Substitutions in a minibinder against cysteine dioxygenase

The target is cysteine dioxygenase from Actinomycetes.

Target sequence: MSPSVRVDLAEIVRDIAADVSRWRPLVRFDETERWYTRLAVADDYEVWLLGWLPGQRTGIHDHGGSAGAFAVAQGQVREDTVDQPWSEDLPGQRVTLSRTHLSTGVTRRFDGRHVHEVVNDGPVPAVTVHAYTPALDSMSRYRLESGILALTTSERAGDDW

Starting binder: VILPVEDYTEEQLRQIIRFYIRRYGYAPRLSPDGLYQILDPEPELQEEAARRRAANGEPDDRF

Computed backbone of the complex, before any changes:
Amino acid sequence: MSPSVRVDLAEIVRDIAADVSRWRPLVRFDETERWYTRLAVADDYEVWLLGWLPGQRTGIHDHGGSAGAFAVAQGQVREDTVDQPWSEDLPGQRVTLSRTHLSTGVTRRFDGRHVHEVVNDGPVPAVTVHAYTPALDSMSRYRLESGILALTTSERAGDDW
Amino acid sequence: VILPVEDYTEEQLRQIIRFYIRRYGYAPRLSPDGLYQILDPEPELQEEAARRRAANGEPDDRF
Repeated sequence: MSPSVRVDLAEIVRDIAADVSRWRPLVRFDETERWYTRLAVADDYEVWLLGWLPGQRTGIHDHGGSAGAFAVAQGQVREDTVDQPWSEDLPGQRVTLSRTHLSTGVTRRFDGRHVHEVVNDGPVPAVTVHAYTPALDSMSRYRLESGILALTTSERAGDDW
Repeated sequence: VILPVEDYTEEQLRQIIRFYIRRYGYAPRLSPDGLYQILDPEPELQEEAARRRAANGEPDDRF
């Protein structure tokens, strides 16, 4: 009987973020765009390390159906989440956002429907660790105009990151 | 801006310092404990930073 081993993405990112030796020598900061690198690739998930200078942000995006988690390893970030229910199949739908400020040591988890933006809106650099299951294959980006969320682009692994 | 030096490698500090000079016209203050005052930018450096931001087309949505 094969053991049922459940991967807990939140535990993974929390443990990495709490162990400075696993990320501080690797992380970089890029003044022209948010810096990122892949830390690990496993059969059913991947882990990324991100460096954020003040003002850097993801833009509103989804995760192509992947579930995920992220942890703040250093500094702080703000997460703006598109409130559910929402569907890209219903154009013209008005949405609301929930805003959460996340300090060092905090972890967020989400399912495959999550749409959010992450921003370093503070005055100092931030570092975050992110994991996704399955590994990211695609990502759609959105713009919020007058309360309506509009798809602007779609990106794919290998082509865009 | 006050950055505790123990939180960063030398390479990271170079990257961060370059960012602050380009964006704000001054280097952040480096401190072992992060308790020192935020640096006031010199007027000449502020003017240069504004010219660089305009030339680079950087967005206006700041914190």

All structures here are predicted, and every binding outcome is computed from their interfaces rather than measured.

The first variant is D40E, in the binder's third strand, where Asp40 has no stable contact with the target. It comes out ahead of the starting design in the prediction and becomes the incumbent, the design that further substitutions build on. Glu40 keeps the charge and adds a methylene but also stays off the target, so contacts don't explain the gain.

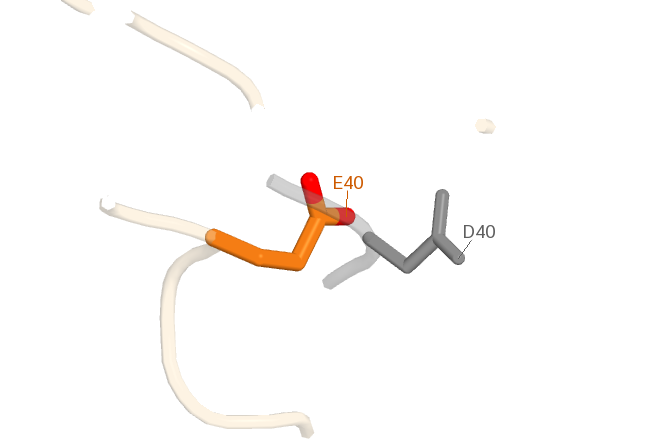
D40E, with the old side chain gray and the new one orange; target residues, blue in close-ups, are too distant to appear here. The close-ups each come from a single predicted structure, whose polar contacts are dashed; the text counts only contacts that most of the models share.

E6L/Y8L/Y20F changes binder Glu6, which has a backbone hydrogen bond to target Arg24; Tyr8, which rests on target Phe29 and Pro125; and Tyr20, which hydrogen-bonds to the backbone of target Pro123. The variant scores far below the incumbent, with no reliable bound position. Losing the Tyr20 hydroxyl or the Tyr8 ring could be responsible, but no substitution is tested alone.

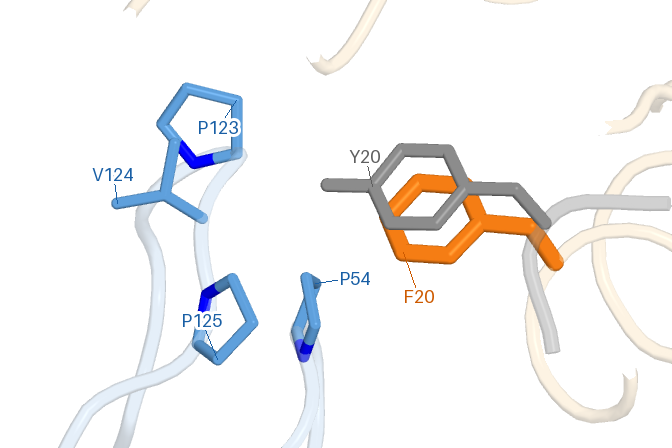
Y20F beside target Pro54, Pro123, Val124 and Pro125.

E10P replaces a glutamate in the binder's first helix that makes no lasting target contact. It scores about level with the incumbent and is not kept. Pro10 doesn't engage the target either, though binder Arg22 stops packing against target Glu31. Proline is probably tolerated because the start of a helix has little need for a backbone NH.

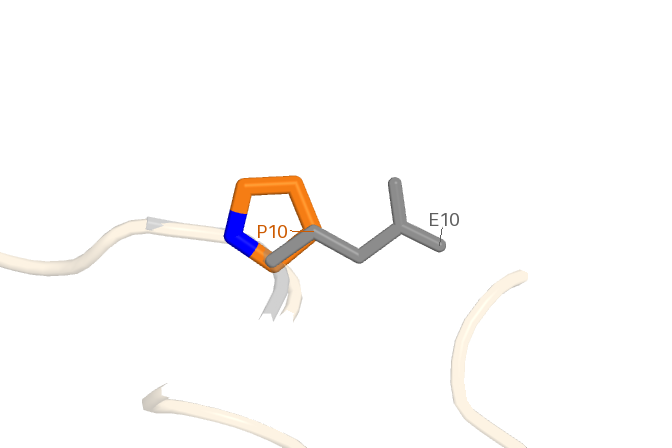
E10P, with no target residue near enough to draw.

Q15K alters a first-helix glutamine that lies against target Arg28 and Phe29 and hydrogen-bonds to the Phe29 backbone. The variant is far less likely to bind, by the model, and cannot be placed with confidence. Lysine probably fails to reproduce the amide's hydrogen bond while bringing positive charge close to Arg28.

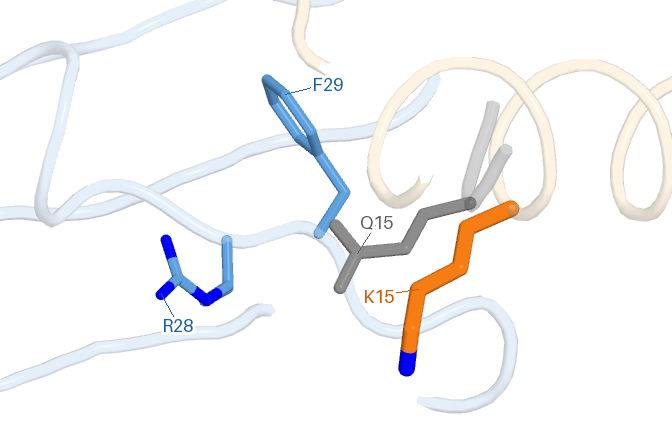
Q15K beside target Arg28 and Phe29.

E6P changes the binder loop residue with the backbone hydrogen bond to target Arg24. It is predicted to impair binding severely, and no dependable complex emerges. Proline restricts backbone geometry, so it may bend the loop away from the shape that meets Arg24.

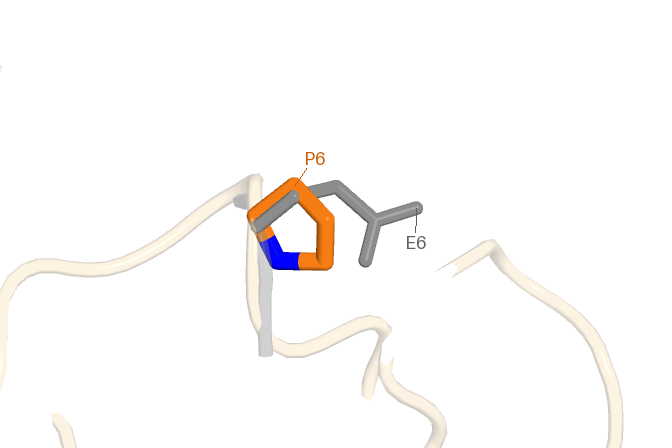
E6P, with no target residue in drawing range.

In Y8L/E11K/F19H, binder Tyr8 starts out against target Phe29 and Pro125, Glu11 in a salt bridge with target Arg28, and Phe19 against target Glu31, Leu53 and Pro54. The variant comes out far behind in the prediction, its placement uncertain. Charge reversal beside Arg28 and poorer nonpolar packing are both plausible causes that can't be separated here.

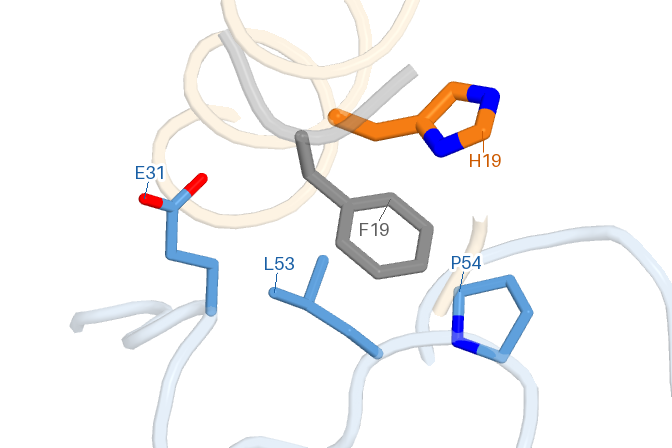
F19H overlaid on the earlier pose, with target Glu31, Leu53 and Pro54.

I16S replaces a first-helix isoleucine that sits against target Phe29 and Pro125. It scores far below the incumbent, and the model finds no convincing way to dock it. Serine is likely too small and polar to cover those nonpolar rings.

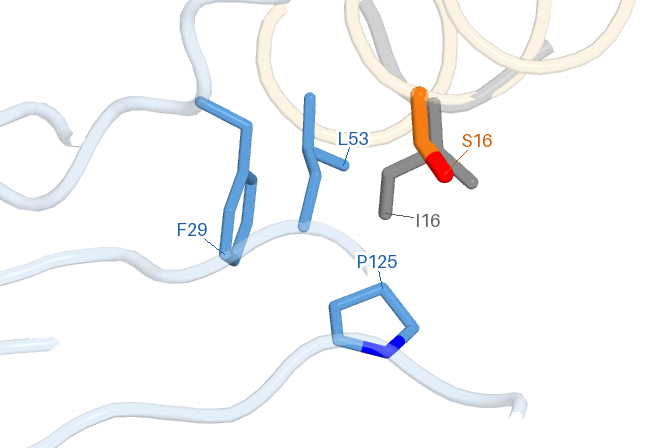
I16S overlaid on the earlier pose, with target Phe29, Leu53 and Pro125.

Y20P swaps out the binder tyrosine that hydrogen-bonds to the backbone of target Pro123. By the model, this variant is much less likely to bind, and its contacts can't be trusted. Proline cannot donate that bond, and this far into the helix it probably distorts the backbone too.

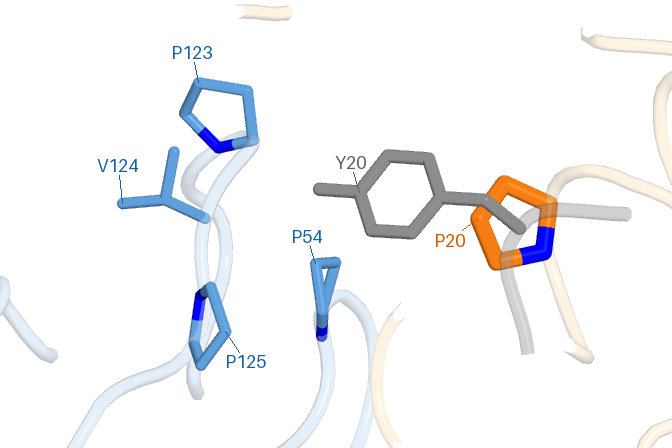
Y20P near target Pro54, Pro123, Val124 and Pro125.

Y8N/Q12R/R18Q changes binder Tyr8, on target Phe29 and Pro125, and Arg18, on target Glu31. Between them, Gln12 touches target Phe29 and hydrogen-bonds to the backbone of target Arg24 and Val27. The combination is predicted to impair binding greatly and yields no credible arrangement. Arginine may fit poorly where glutamine's amide meets the backbone, though either accompanying substitution could matter as much.

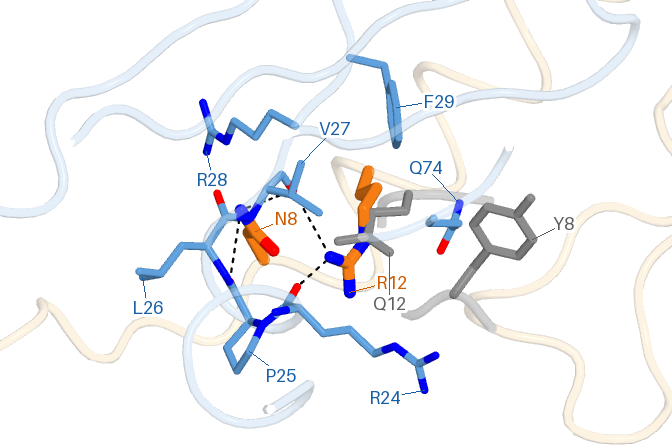
Q12R and Y8N with target Arg24 through Phe29, and Gln74.

F19E replaces the first-helix ring lying on target Glu31, Leu53 and Pro54. It comes out far behind in the prediction, with no well-defined binding mode. The likely cost is lost hydrophobic contact with Leu53 and Pro54, plus repulsion from Glu31.

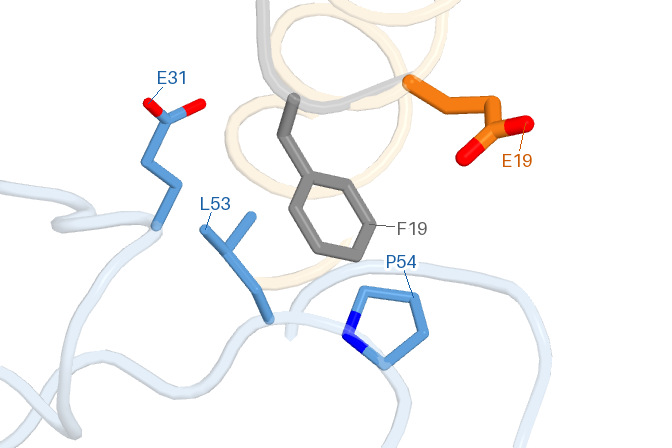
F19E overlaid on the earlier pose, with target Glu31, Leu53 and Pro54.

L3E is in the binder's first strand, where Leu3 leans on target Val124 and Pro125. The variant scores far below the incumbent and has no reliable placement. A carboxylate presumably gains too little from this nonpolar patch to pay for shedding its water.

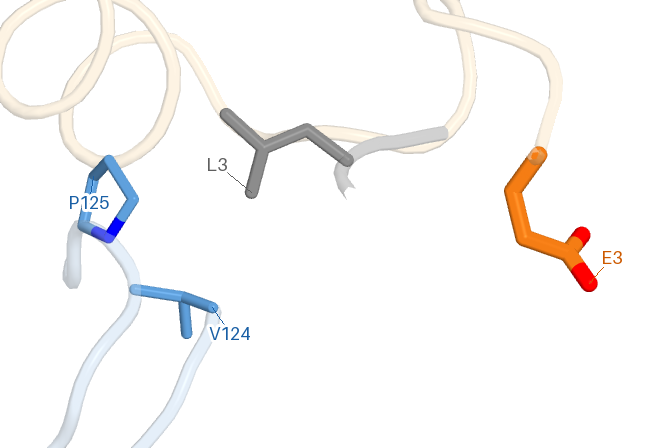
L3E overlaid on the earlier pose, with target Val124 and Pro125.

V1I/Q15W/R22Y changes binder Val1, which touches target Pro123; Gln15, which contacts target Arg28 and Phe29; and Arg22, which forms a salt bridge with target Glu31. The variant is less likely to bind, by the model, and is dropped. Ile1 still meets Pro123, but Trp15 only grazes Phe29, Tyr22 has no stable partner, and binder Glu11 stops packing against Arg28. The lost backbone hydrogen bond at position 15 and the lost salt bridge may both contribute.

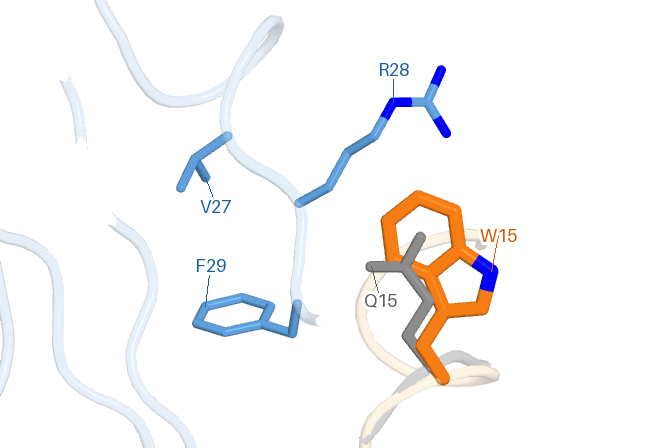
Q15W beside target Val27, Arg28 and Phe29.

L3Y puts an aromatic ring in place of the binder leucine on target Val124 and Pro125. It is predicted to impair binding sharply, leaving the complex uncertain. Taken with L3E, this suggests that the site prefers a moderately sized aliphatic side chain.

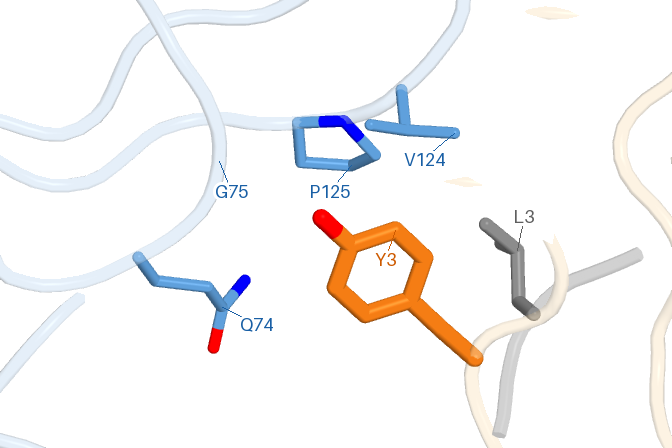
L3Y near target Gln74, Gly75, Val124 and Pro125.

F19I/A55R/P59D alters binder Phe19, on target Glu31, Leu53 and Pro54, along with second-helix Ala55 and loop residue Pro59, neither in steady contact. It scores far below the incumbent, with no trustworthy docking. Isoleucine may not cover what the flat ring does, although the other substitutions could disturb the binder's fold.

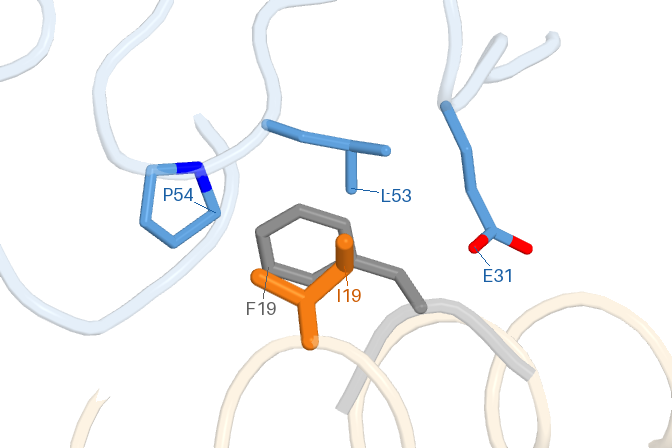
F19I beside target Glu31, Leu53 and Pro54.

L30K replaces a leucine in the binder's second strand that has no lasting target contact. It comes out far ahead in the prediction and joins D40E in the incumbent. Lys30 stays off the target too, but binder Arg18 gains a salt bridge to target Glu31, while binder Arg22 loses its packing there. The benefit may be indirect, and the contacts don't show how lysine produces it.

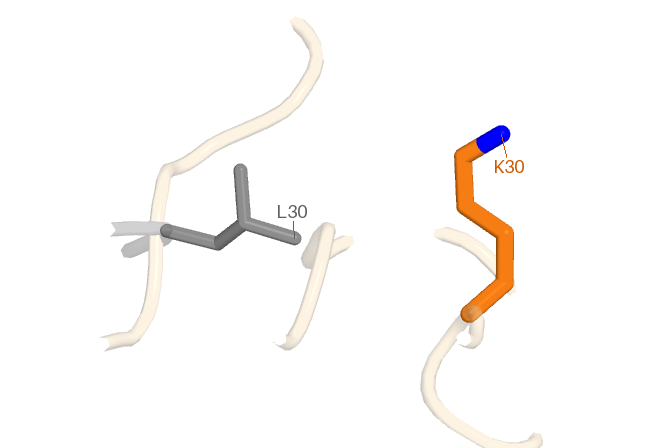
L30K, with the old binder overlaid on the new pose and no target residue close enough to draw.

E42D shortens a binder loop glutamate that has no stable target partner. It is about as likely to bind as the incumbent, by the model, and is not retained. Asp42 is likewise unengaged, consistent with a conservative change outside the interface.

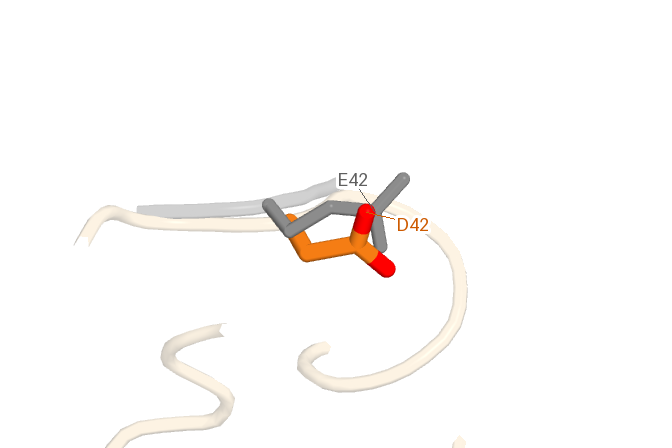
E42D, with no target residue near enough to show.

Q37I changes a glutamine in the binder's third strand, also without steady target contact. It scores about the same as the incumbent, which stays. Ile37 gains no contact, and binder Leu3 loses touch with target Pro125, so that particular contact appears dispensable.

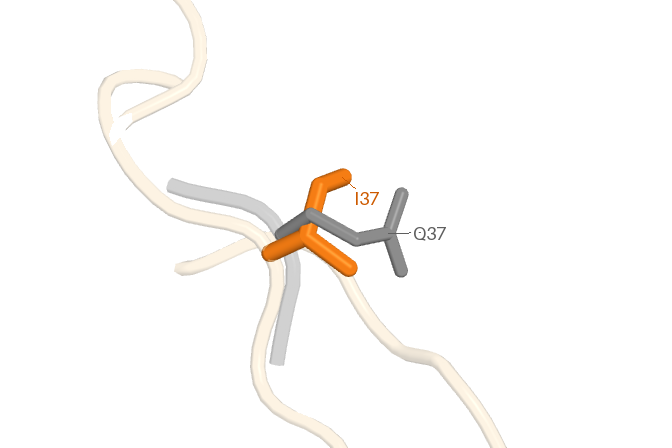
Q37I, with no target residue in drawing range.

D7E/Y8Q/F19I changes binder Asp7, which holds target Arg24 through a salt bridge and a backbone hydrogen bond. It also replaces Tyr8, on target Phe29 and Pro125, and Phe19, on target Glu31, Leu53 and Pro54. The variant comes out far behind in the prediction and cannot be positioned reliably. Losing both rings is a plausible cause, but the longer acid might also misalign with Arg24.

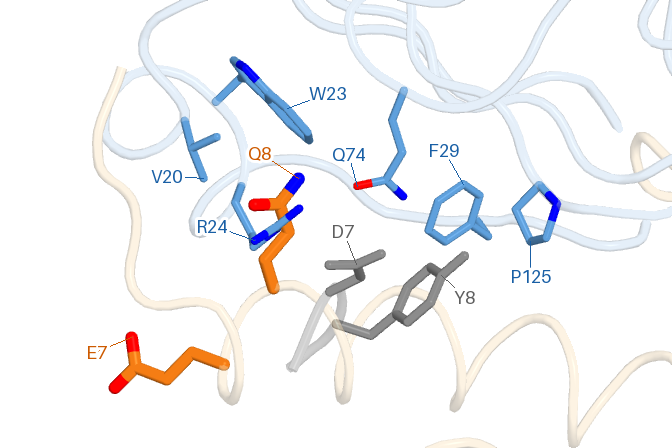
Y8Q and D7E overlaid on the earlier pose, with target residues including Arg24, Phe29, Gln74 and Pro125.

V5I/I16V/Q37I changes binder Ile16, against target Phe29 and Pro125, plus loop Val5 and strand Gln37, which lack stable contacts. It is predicted to improve binding and becomes the incumbent. Val16 keeps the same partners, Ile5 and Ile37 gain none, and binder Leu3 again loses Pro125. Valine, unlike serine, seems to preserve enough hydrophobic surface. Since Q37I alone is neutral, the gain may come from V5I, I16V or the combination.

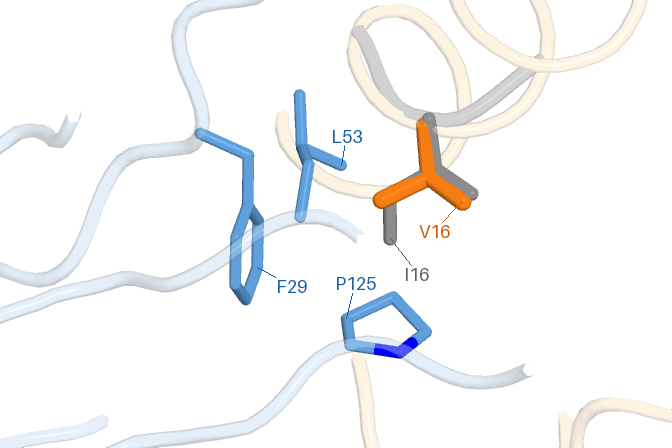
I16V beside target Phe29, Leu53 and Pro125.

The best design overall carries V5I/I16V/L30K/Q37I/D40E. It has a confidently predicted interface and is far more likely to bind than the starting design, by the model.

Its sequence: VILPIEDYTEEQLRQVIRFYIRRYGYAPRKSPDGLYIILEPEPELQEEAARRRAANGEPDDRF

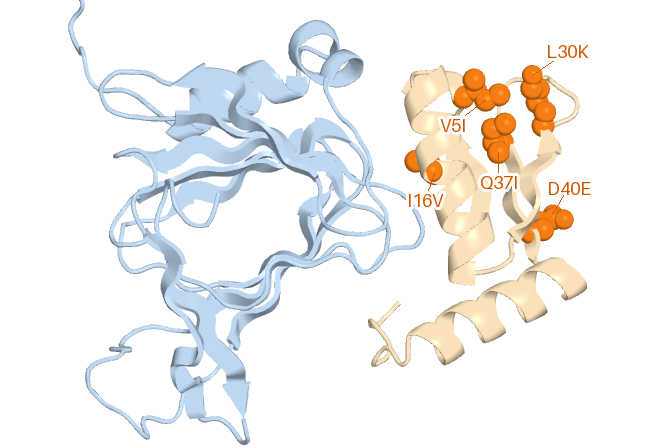
The final complex, with the target pale blue, the binder pale orange and the side chains that differ from the start as orange spheres.

The predictions favor a binder that covers this target's nonpolar loop residues with closely fitted side chains. That means leucine at binder position 3 against target Val124, tyrosine at 8 and valine or isoleucine at 16 against target Phe29 and Pro125, and phenylalanine at 19 against target Leu53 and Pro54.

Around that patch, they favor keeping binder Gln12, Gln15 and Tyr20 for hydrogen bonds to the target backbone. Charges are complementary, with binder Asp7 and Glu11 facing target Arg24 and Arg28, and binder Arg18 and Arg22 facing target Glu31. The evidence for positions 7, 8, 11, 12, 18 and 22 is less direct, since they change only in combinations.

The predictions disfavor acids at binder positions 3 and 19, tyrosine at 3, lysine at 15, serine at 16, and proline at 6 or 20. They favor preserving the interface chemistry while exploring positions outside it, where Lys30 and Glu40 each improve predicted binding without any steady contact with the target.